Minibinder mutations against a Rhynchospora pubera reverse transcriptase-related protein

The target is an RNA-directed DNA polymerase (reverse transcriptase)-related family protein from Rhynchospora pubera, possibly a single domain of it.

Target sequence: MLALAGKKATPFLFCWHLKVRPSVRLFLLLLFNNRLLTQQQLQRRHISPGSPCVLCSSQAFEDSLHLFFQCPFVNEVWNSIRLVLHAPPLVVSHSVGESLVSSFMALGSDARLRIWLAVTLWYVWTERNNVVFRRSPSSAAATVAKISQEALACLRWL

Starting minibinder, 82 residues: MFKEFYEYHMKNGHPEIFAELLEEYKDDPEYQQMIRFEFEVLEKMYEEGKDDLSAEEMLEYAIERGNPVAVSFFKKKLEEEQ

This is the structural model for those sequences.
């Protein structure tokens, strides 16, 4: 049985066992601890007034729970991948940390599916940054292609 | 992409994140040492302009930093890769 139930740091140890690049690992650490600098975190730190999510049309406030678990964009991207892989949908909870843990737990101990999910969340972040900083329109199909390329590269080392 | 991500979160966006995480895990010294090592690796990658380090490079750096938790972890990781 995973040690996730007894320790708040257990998802962090889980991330260290993933065969992903260090930037993806840092991303997951920040995401789990709700320190990824979304508009909500920038607002909390008085750097930004905050603004809505750029990846969907809902006008939902950009926090990590929305961006990575509730947003139609991430769910469209993951649905395209998970249906091919026979993986479950994202599990949404009351917090980003619980949602991250629950979604990885739903994959079981399958290291391949865990890599696919980790890379998926990372490329949702990079696509959000493309929209924000390069003002490119978002593309779920292009994001799936980038995820597939990197996830398959990671799997060579598994 | 790593350089921009690191600068945004660690140098330019909000440098206090590292200190906040170390404080959050102060009562769990094993995990705190892994967090400390992770940020040391990221700083090394940033300074050297690298996007990745191998498990062997991670072990060598953990030994250099005197981090026994990271040394043990990356020794095991390398054994699993054989």
């Amino acid at each position: 049985m995973l040690a996730l139930a007894g320790k708040k740091a257990t998802p962090f140890l889980f991330c260290w066992h993933l065969k992903v690049r260090p930037s993806v690992r840092l991303f997951l650490l920040l995401l789990f601890n709700n320190r990824l600098l979304t508009q909500q975190q920038l607002q909390r730190r008085h750097i930004s007034p905050g603004s809505p999510c750029v990846l969907c049309s809902s006008q939902a406030f950009e926090d990590s729970l929305h961006l990575f678990f509730q947003c139609p964009f991430v769910n469209e991207v993951w649905n395209s991948i998970r249906l091919v892989l026979h993986a479950p949908p994202l599990v949404v909870s009351h917090s980003v940390g619980e949602s991250l843990v629950s979604s990885f737990m739903a994959l079981g101990s399958d290291a391949r599916l865990r890599i696919w999910l980790a890379v998926t969340l990372w490329y949702v972040w990079t696509e959000r940054n493309n929209v924000v900083f390069r003002r490119s329109p978002s593309s779920a199909a292009a994001t799936v292609a980038k995820i597939s390329q990197e996830a398959l590269a990671c799997l060579r080392w598994l | 992409m790593f350089k921009e991500f690191y600068e945004y979160h660690m140098k330019n966006g909000h440098p206090e994140i590292f200190a906040e995480l170390l404080e959050e895990y102060k009562d769990d010294p094993e995990y705190q040492q892994m967090i400390r090592f992770e940020f040391e690796v990221l700083e090394k990658m940033y300074e050297e302009g690298k996007d990745d380090l191998s498990a062997e490079e991670m072990l060598e750096y953990a030994i250099e930093r005197g981090n026994p938790v990271a040394v043990s972890f990356f020794k095991k990781k390398l054994e699993e890769e054989q």

All structures and binding outcomes here are predictions from modeled complexes, not measurements.

Trial 1, I17Q+M58W, ranks far worse than the starting binder. Binder I17, in helix 2, originally rests against target R35 and L37, while binder M58 only grazes target R25. The variant has no reliable pose, so new contacts cannot be read. Glutamine may be too polar to replace isoleucine, or tryptophan too bulky to replace methionine.

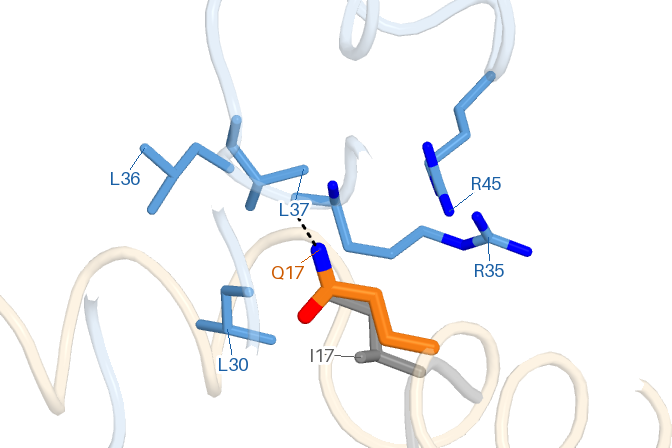
Binder I17Q near target R35 and L37, with the old side chain gray, the new one orange and target residues blue. Here and below, any dashes link polar atoms that lie close in one sampled model; the text counts only contacts that most of the models share.

Trial 2, E24Y+Y31I, comes out far behind the start in the prediction. Binder E24 forms a salt bridge with target R35, and binder Y31 lies against target L13. Tyrosine cannot supply that charge, and isoleucine has less reach than the ring it replaces. Either could matter, but the variant cannot be placed with confidence.

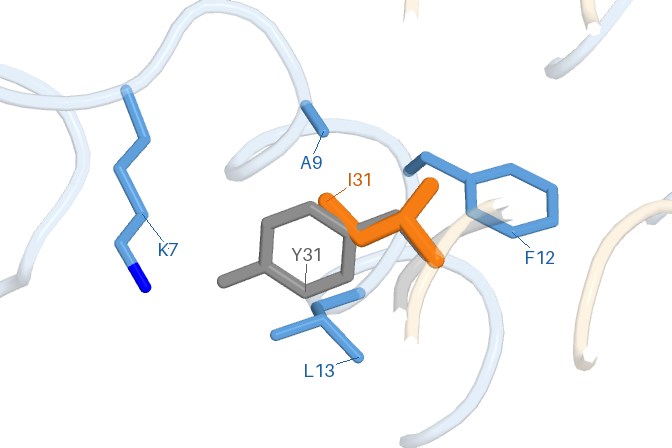
Y31I laid onto the earlier pose, near target F12 and L13.

In trial 3, H14N+M45K is computed to be highly unfavorable relative to the start, and its pose is uncertain. Binder H14 has no lasting target contact, whereas binder M45, in helix 3, touches target P22. Putting a charge against that nonpolar ring is a plausible cost, though the loop mutation may contribute.

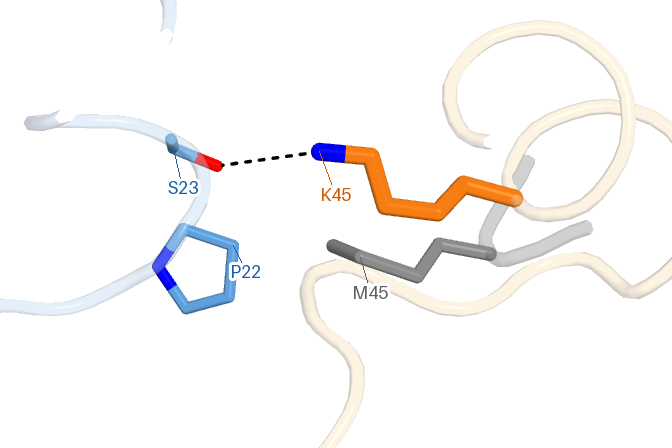
M45K beside target P22 and S23.

Trial 4 makes E16D+E20D, which ranks worse than the start. Both glutamates in binder helix 2 pair with target R45, and E20 also pairs with target R35. With the shorter aspartates, only the R35 bridge survives. The extra reach of glutamate appears useful, and a new hydrogen bond from the backbone of binder P15 to R45 does not seem to compensate.

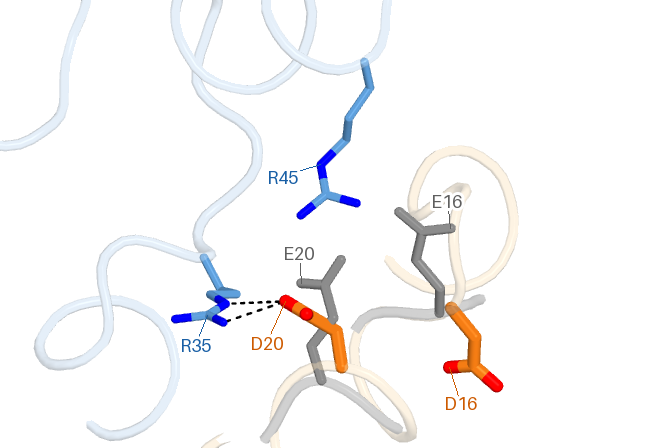
E16D+E20D with target R35 and R45.

Trial 5, Y8P+D51E, comes out ahead of the start in the prediction and becomes the current lead. Binder Y8, in helix 1, touches target L37, W125 and F133 and hydrogen-bonds to the L37 backbone; proline keeps only the F133 contact. Binder loop residue 51 goes from brushing target R21 and P22 to making a backbone hydrogen bond with R21. The pose also shifts, taking binder F5 from target L26 and F27 to T126 and N129, and bringing binder N12 against target I47. The gain may reflect this new seating and cannot be assigned to either mutation alone.

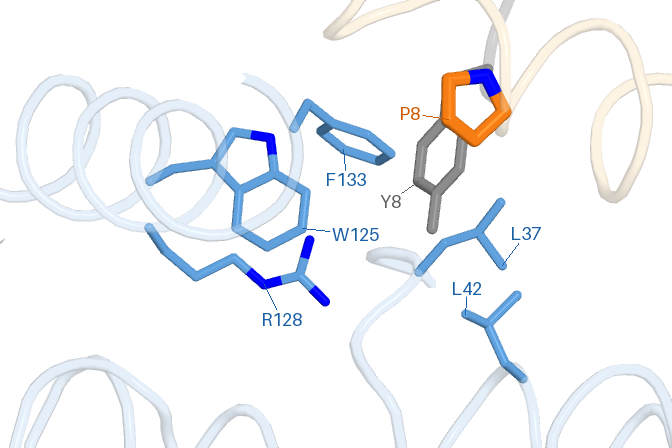
Y8P near target L37, W125 and F133.

With Y6P+E20R, trial 6 is expected to give a much weaker binder than the current lead. No dependable pose emerges. Proline removes the ring that binder Y6 sets against target S23 and W122, and may distort helix 1. Arginine at binder position 20 puts a positive charge where glutamate pairs with target R35 and R45, inviting repulsion.

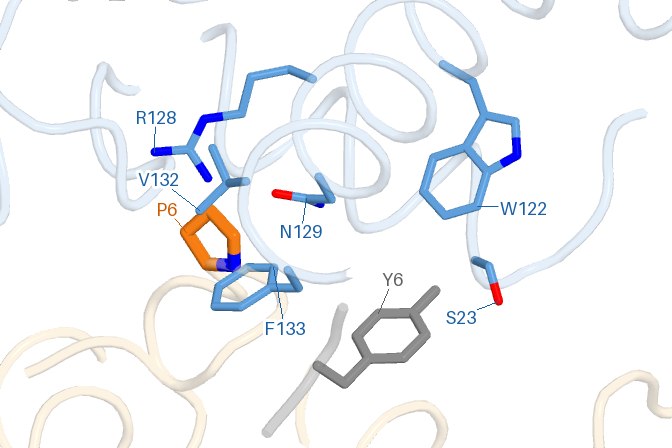
Y6P laid onto the earlier pose, near target S23 and W122.

Trial 7, D27P+E30R, ranks worse than the current lead. Neither binder position holds a steady target contact before or after. Elsewhere, binder F5 gains target W122 and binder F73 loses target H17. These contacts do not explain the result.

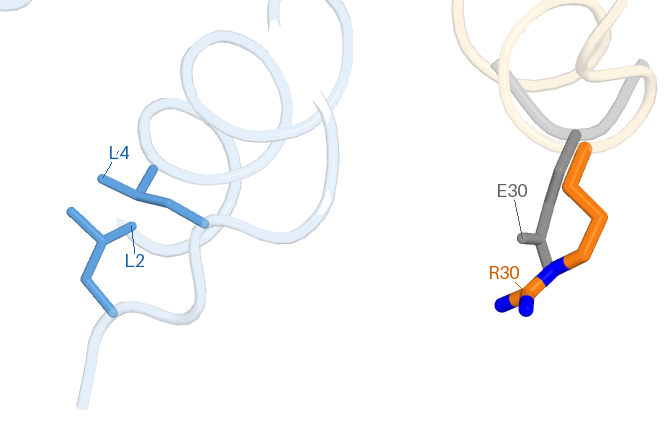
E30R with target L2 and L4.

In trial 8, E20D+Y25V falls far behind in the prediction and leaves the pose unresolved. Binder Y25, in helix 2, lies against target K8, A9 and N33 and hydrogen-bonds to N33. Valine has neither the ring nor the hydroxyl for this role, and shortening binder E20 may again cost its bridge to target R45.

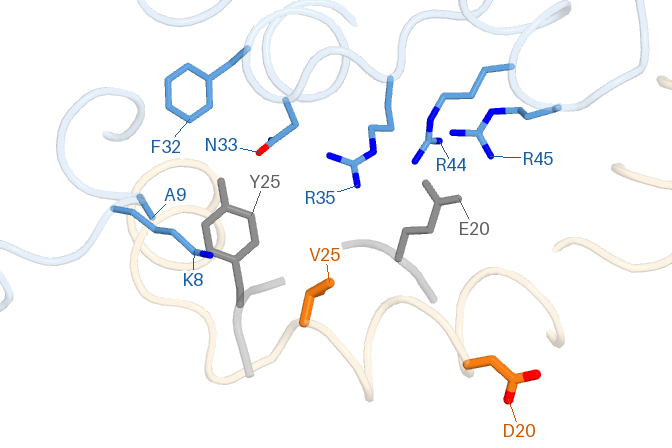
E20D+Y25V laid onto the earlier pose, near target K8, N33, R35 and R45.

Trial 9, M34S+E38L, is computed to be strongly unfavorable. In binder helix 3, M34 covers target L13 and W16, whereas serine touches only target F12. Leucine at binder position 38 keeps glutamate's contacts with target W16 and L29 but loses the salt bridge to target R25. Reduced nonpolar coverage and the missing charge pair are both likely costs.

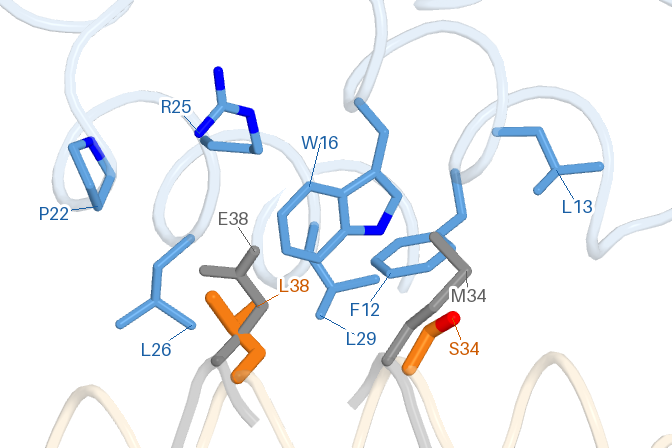
M34S+E38L among target F12, L13, W16, R25 and L29.

F5R+Y25F, in trial 10, ranks far worse than the current lead. Binder F5 rests on target T126 and N129, but arginine finds no steady partner. Phenylalanine at binder position 25 still touches target N33, without the hydrogen bond or the contacts with target K8 and A9. The pose shifts and binder E4 loses its bridge to target R134, suggesting that helix 1 is less well anchored.

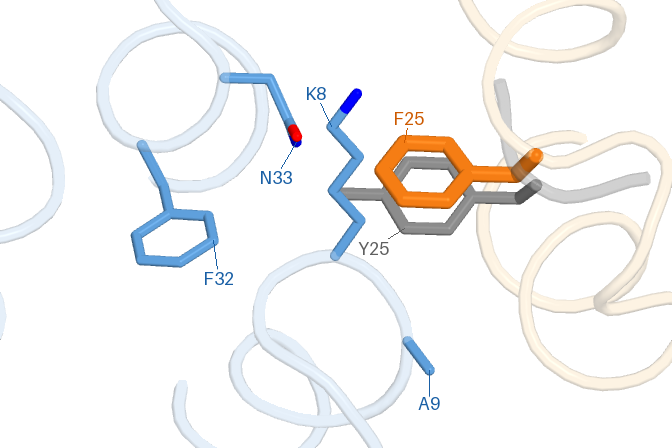
Y25F beside target K8, A9 and N33.

Trial 11 makes D28E+E38D, and the result is expected to be a much weaker binder. In the current lead, binder D28 pairs with target K7, and binder E38 lies along target W16 and L29 while pairing with R25. Both mutations preserve charge, which suggests that side-chain length or helix stability matters. The variant's pose is too uncertain to show what changes.

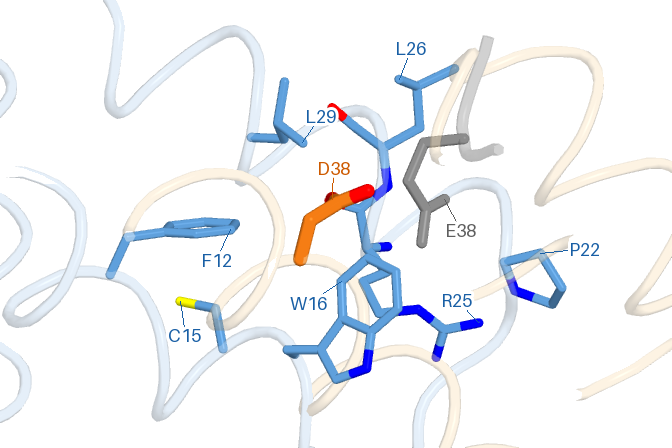
E38D laid onto the earlier pose, near target W16, R25 and L29.

Trial 12, E24D+D52N, ranks about level with the current lead and is not carried forward. Aspartate at binder position 24 keeps both the salt bridge to target R35 and the backbone hydrogen bond to target K8. Binder N52 touches target R21 as D52 does. Preserving these contacts may be why a shorter acid and a lost charge are tolerated here.

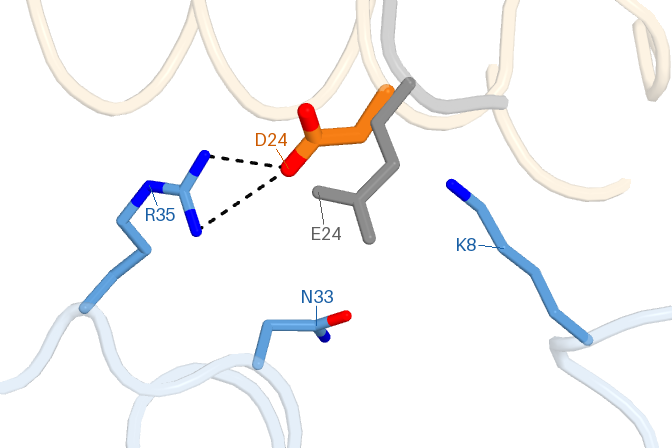
E24D with target K8, N33 and R35.

In trial 13, I17Q+E51Y comes out far behind in the prediction, with no trustworthy pose. Beforehand, binder I17 sits against target R35 and R45, and the backbone of binder E51 bonds to target R21. A second large drop involving I17Q suggests that position 17 prefers a nonpolar side chain, although neither trial isolates it.

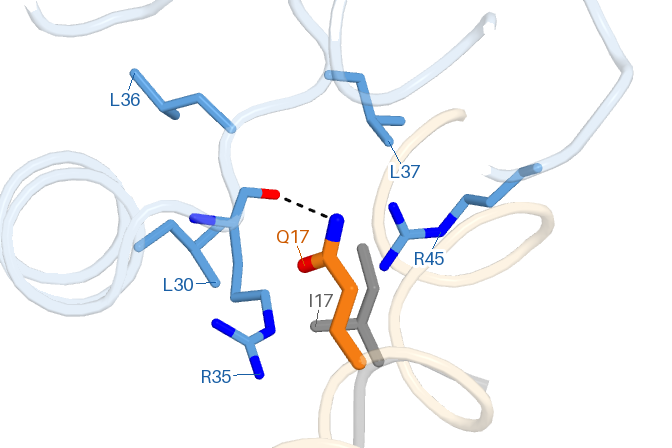
I17Q among target R35, L37 and R45.

Trial 14, E38L+E51L, ranks far worse. Binder L38 retains target W16 and L29 and adds F12, but gives up the bridge to target R25. Binder L51 only skims target R21 and S23, and its backbone hydrogen bond is gone. Together with trial 9, this suggests that nonpolar contact at position 38 is a poor substitute for the charge pair.

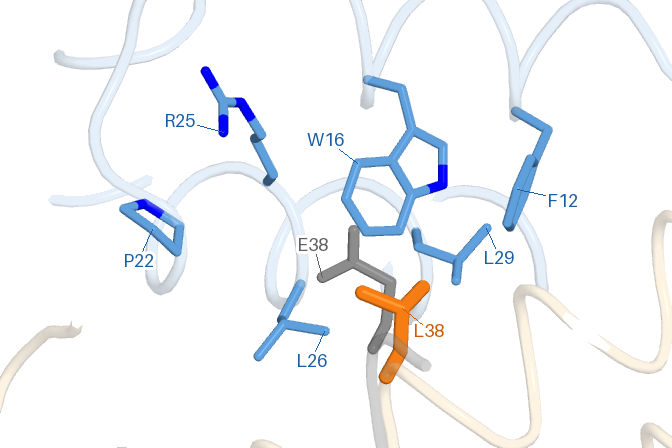
E38L near target F12, W16, R25 and L29.

Trial 15, H9L+M58Q, is computed to be favorable, and both mutations join the current lead. Leucine at binder position 9 keeps histidine's contact with target L30, plausibly a better match for that nonpolar surface. In helix 4, binder position 58 trades contact with target P22 for a hydrogen bond to target R25. Binder F5 also returns from target T126 and N129 to L26 and F27, and binder E4 meets target F133. Either mutation, or both, may be responsible.

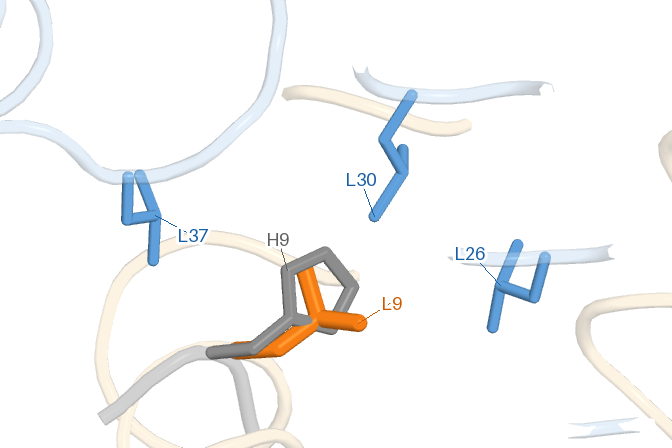
H9L beside target L26, L30 and L37.

With N12R+Q58N, trial 16 ranks worse than the updated lead. Binder position 12 touches target I47 with either side chain. Binder N58, one carbon shorter than glutamine, loses the hydrogen bond to target R25, and binder E51 loses its backbone bond to target R21. Insufficient reach at 58 is a reasonable explanation, though the added positive charge may also count.

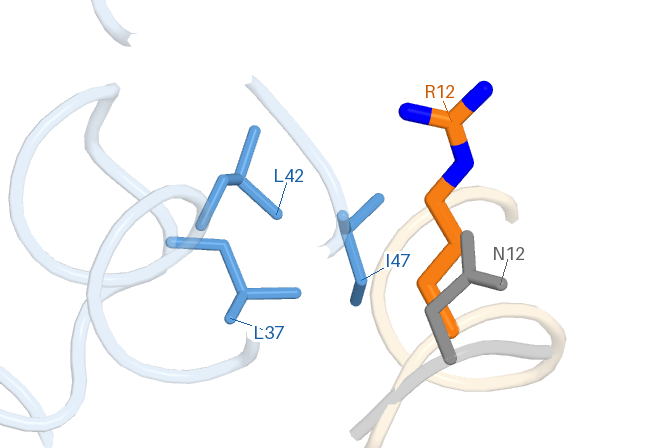
N12R near target L37, L42 and I47.

Trial 17, Y25D+D52Y, is expected to produce a far weaker binder. In a shifted pose, binder position 25 leaves target K8 and N33 to pair with R35 and R45. Binder position 52 leaves target R21 for T126 and N129, with hydrogen bonds to target N129, N130 and R134. Meanwhile, binder E4, F5 and L9 lose target F133, F27 and L30, respectively. The new polar contacts apparently cannot offset the loss of the earlier fit.

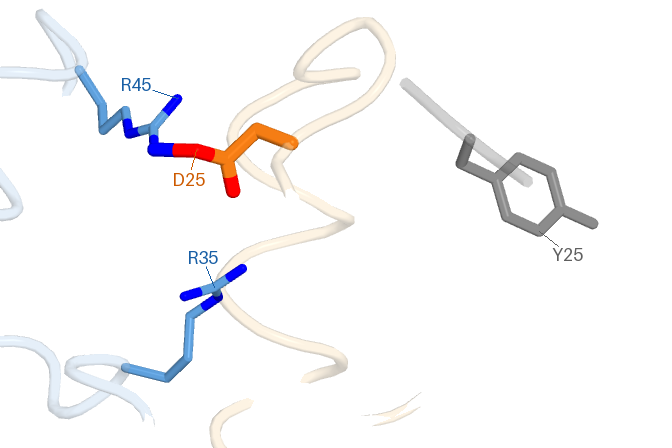
Y25D near target R35 and R45, with the old binder laid onto the new pose.

In trial 18, E20R+K26E is computed to be very unfavorable. Binder E20 bridges target R35 and R45, whereas arginine merely brushes R35, and binder I17 also loses R45. Binder position 26 has no stable target contact in either form, so reversing the charge next to the target's arginines is the likelier cause.

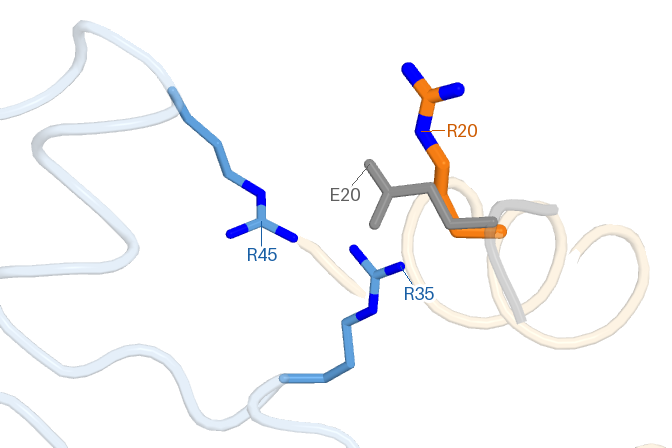
E20R with target R35 and R45.

Trial 19, N12Y+L42N, ranks better and becomes the current lead. Binder Y12 keeps the contact with target I47, offering it a broader nonpolar face. Binder N42 still touches target L26 and adds a hydrogen bond to the backbone of target P22, which a leucine side chain cannot make. Binder I35 gains target L29 and binder K77 gains target K19, while binder V41 loses P22. The two mutations' contributions cannot be separated.

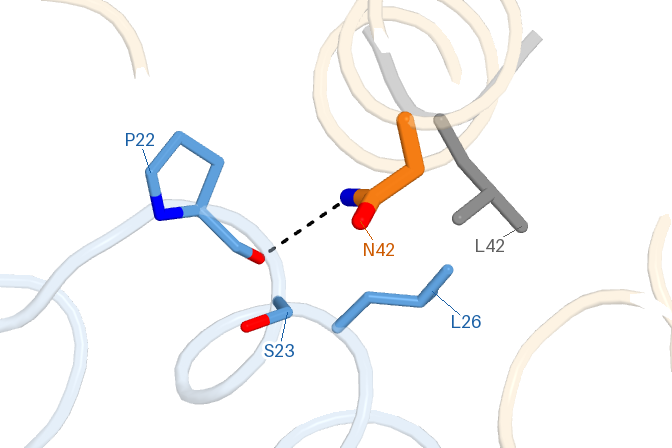
L42N beside target P22, S23 and L26.

The best design overall comes from trial 19 and carries Y8P+H9L+N12Y+L42N+D51E+M58Q. It ranks far better than the start, and its interface is predicted with confidence.

Final sequence: MFKEFYEPLMKYGHPEIFAELLEEYKDDPEYQQMIRFEFEVNEKMYEEGKEDLSAEEQLEYAIERGNPVAVSFFKKKLEEEQ

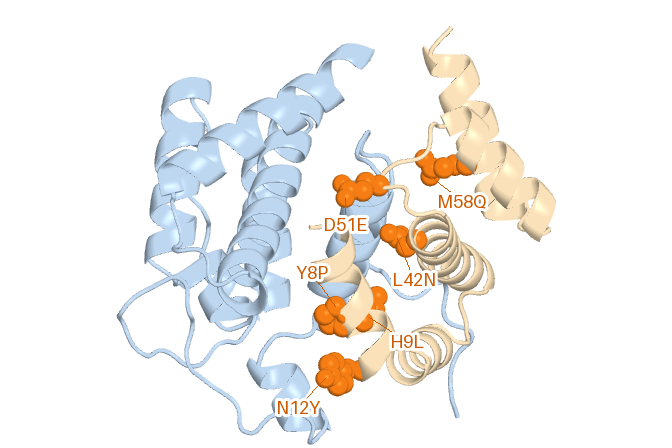
The final complex, with the target pale blue, the binder pale orange and side chains that differ from the start as orange spheres.

The predictions favor a binder that covers the target's nonpolar patches and meets its arginines with acids. Binder F5 and L9 sit on the patch around target L26 and L30, P8 on target F133, Y12 on target I47, and M34 on target L13 and W16. A nonpolar residue seems to suit binder position 17, and tyrosine at 25 supplies both a ring and a hydrogen bond for target N33. Glutamate appears preferred at binder position 20, facing target R35 and R45, and at 38, facing target R25, while position 24 accepts either acid. Amides fit where they reach a partner, as binder N42 does with the target P22 backbone and binder Q58 with target R25.

The predictions disfavor designs that shorten or reverse the acid at binder position 20, shorten or remove the acid at 38, shorten Q58, replace Y25, or put polar or charged residues at 5, 17, 34 or 45. Because the mutations all come in pairs, each single-position preference remains an inference.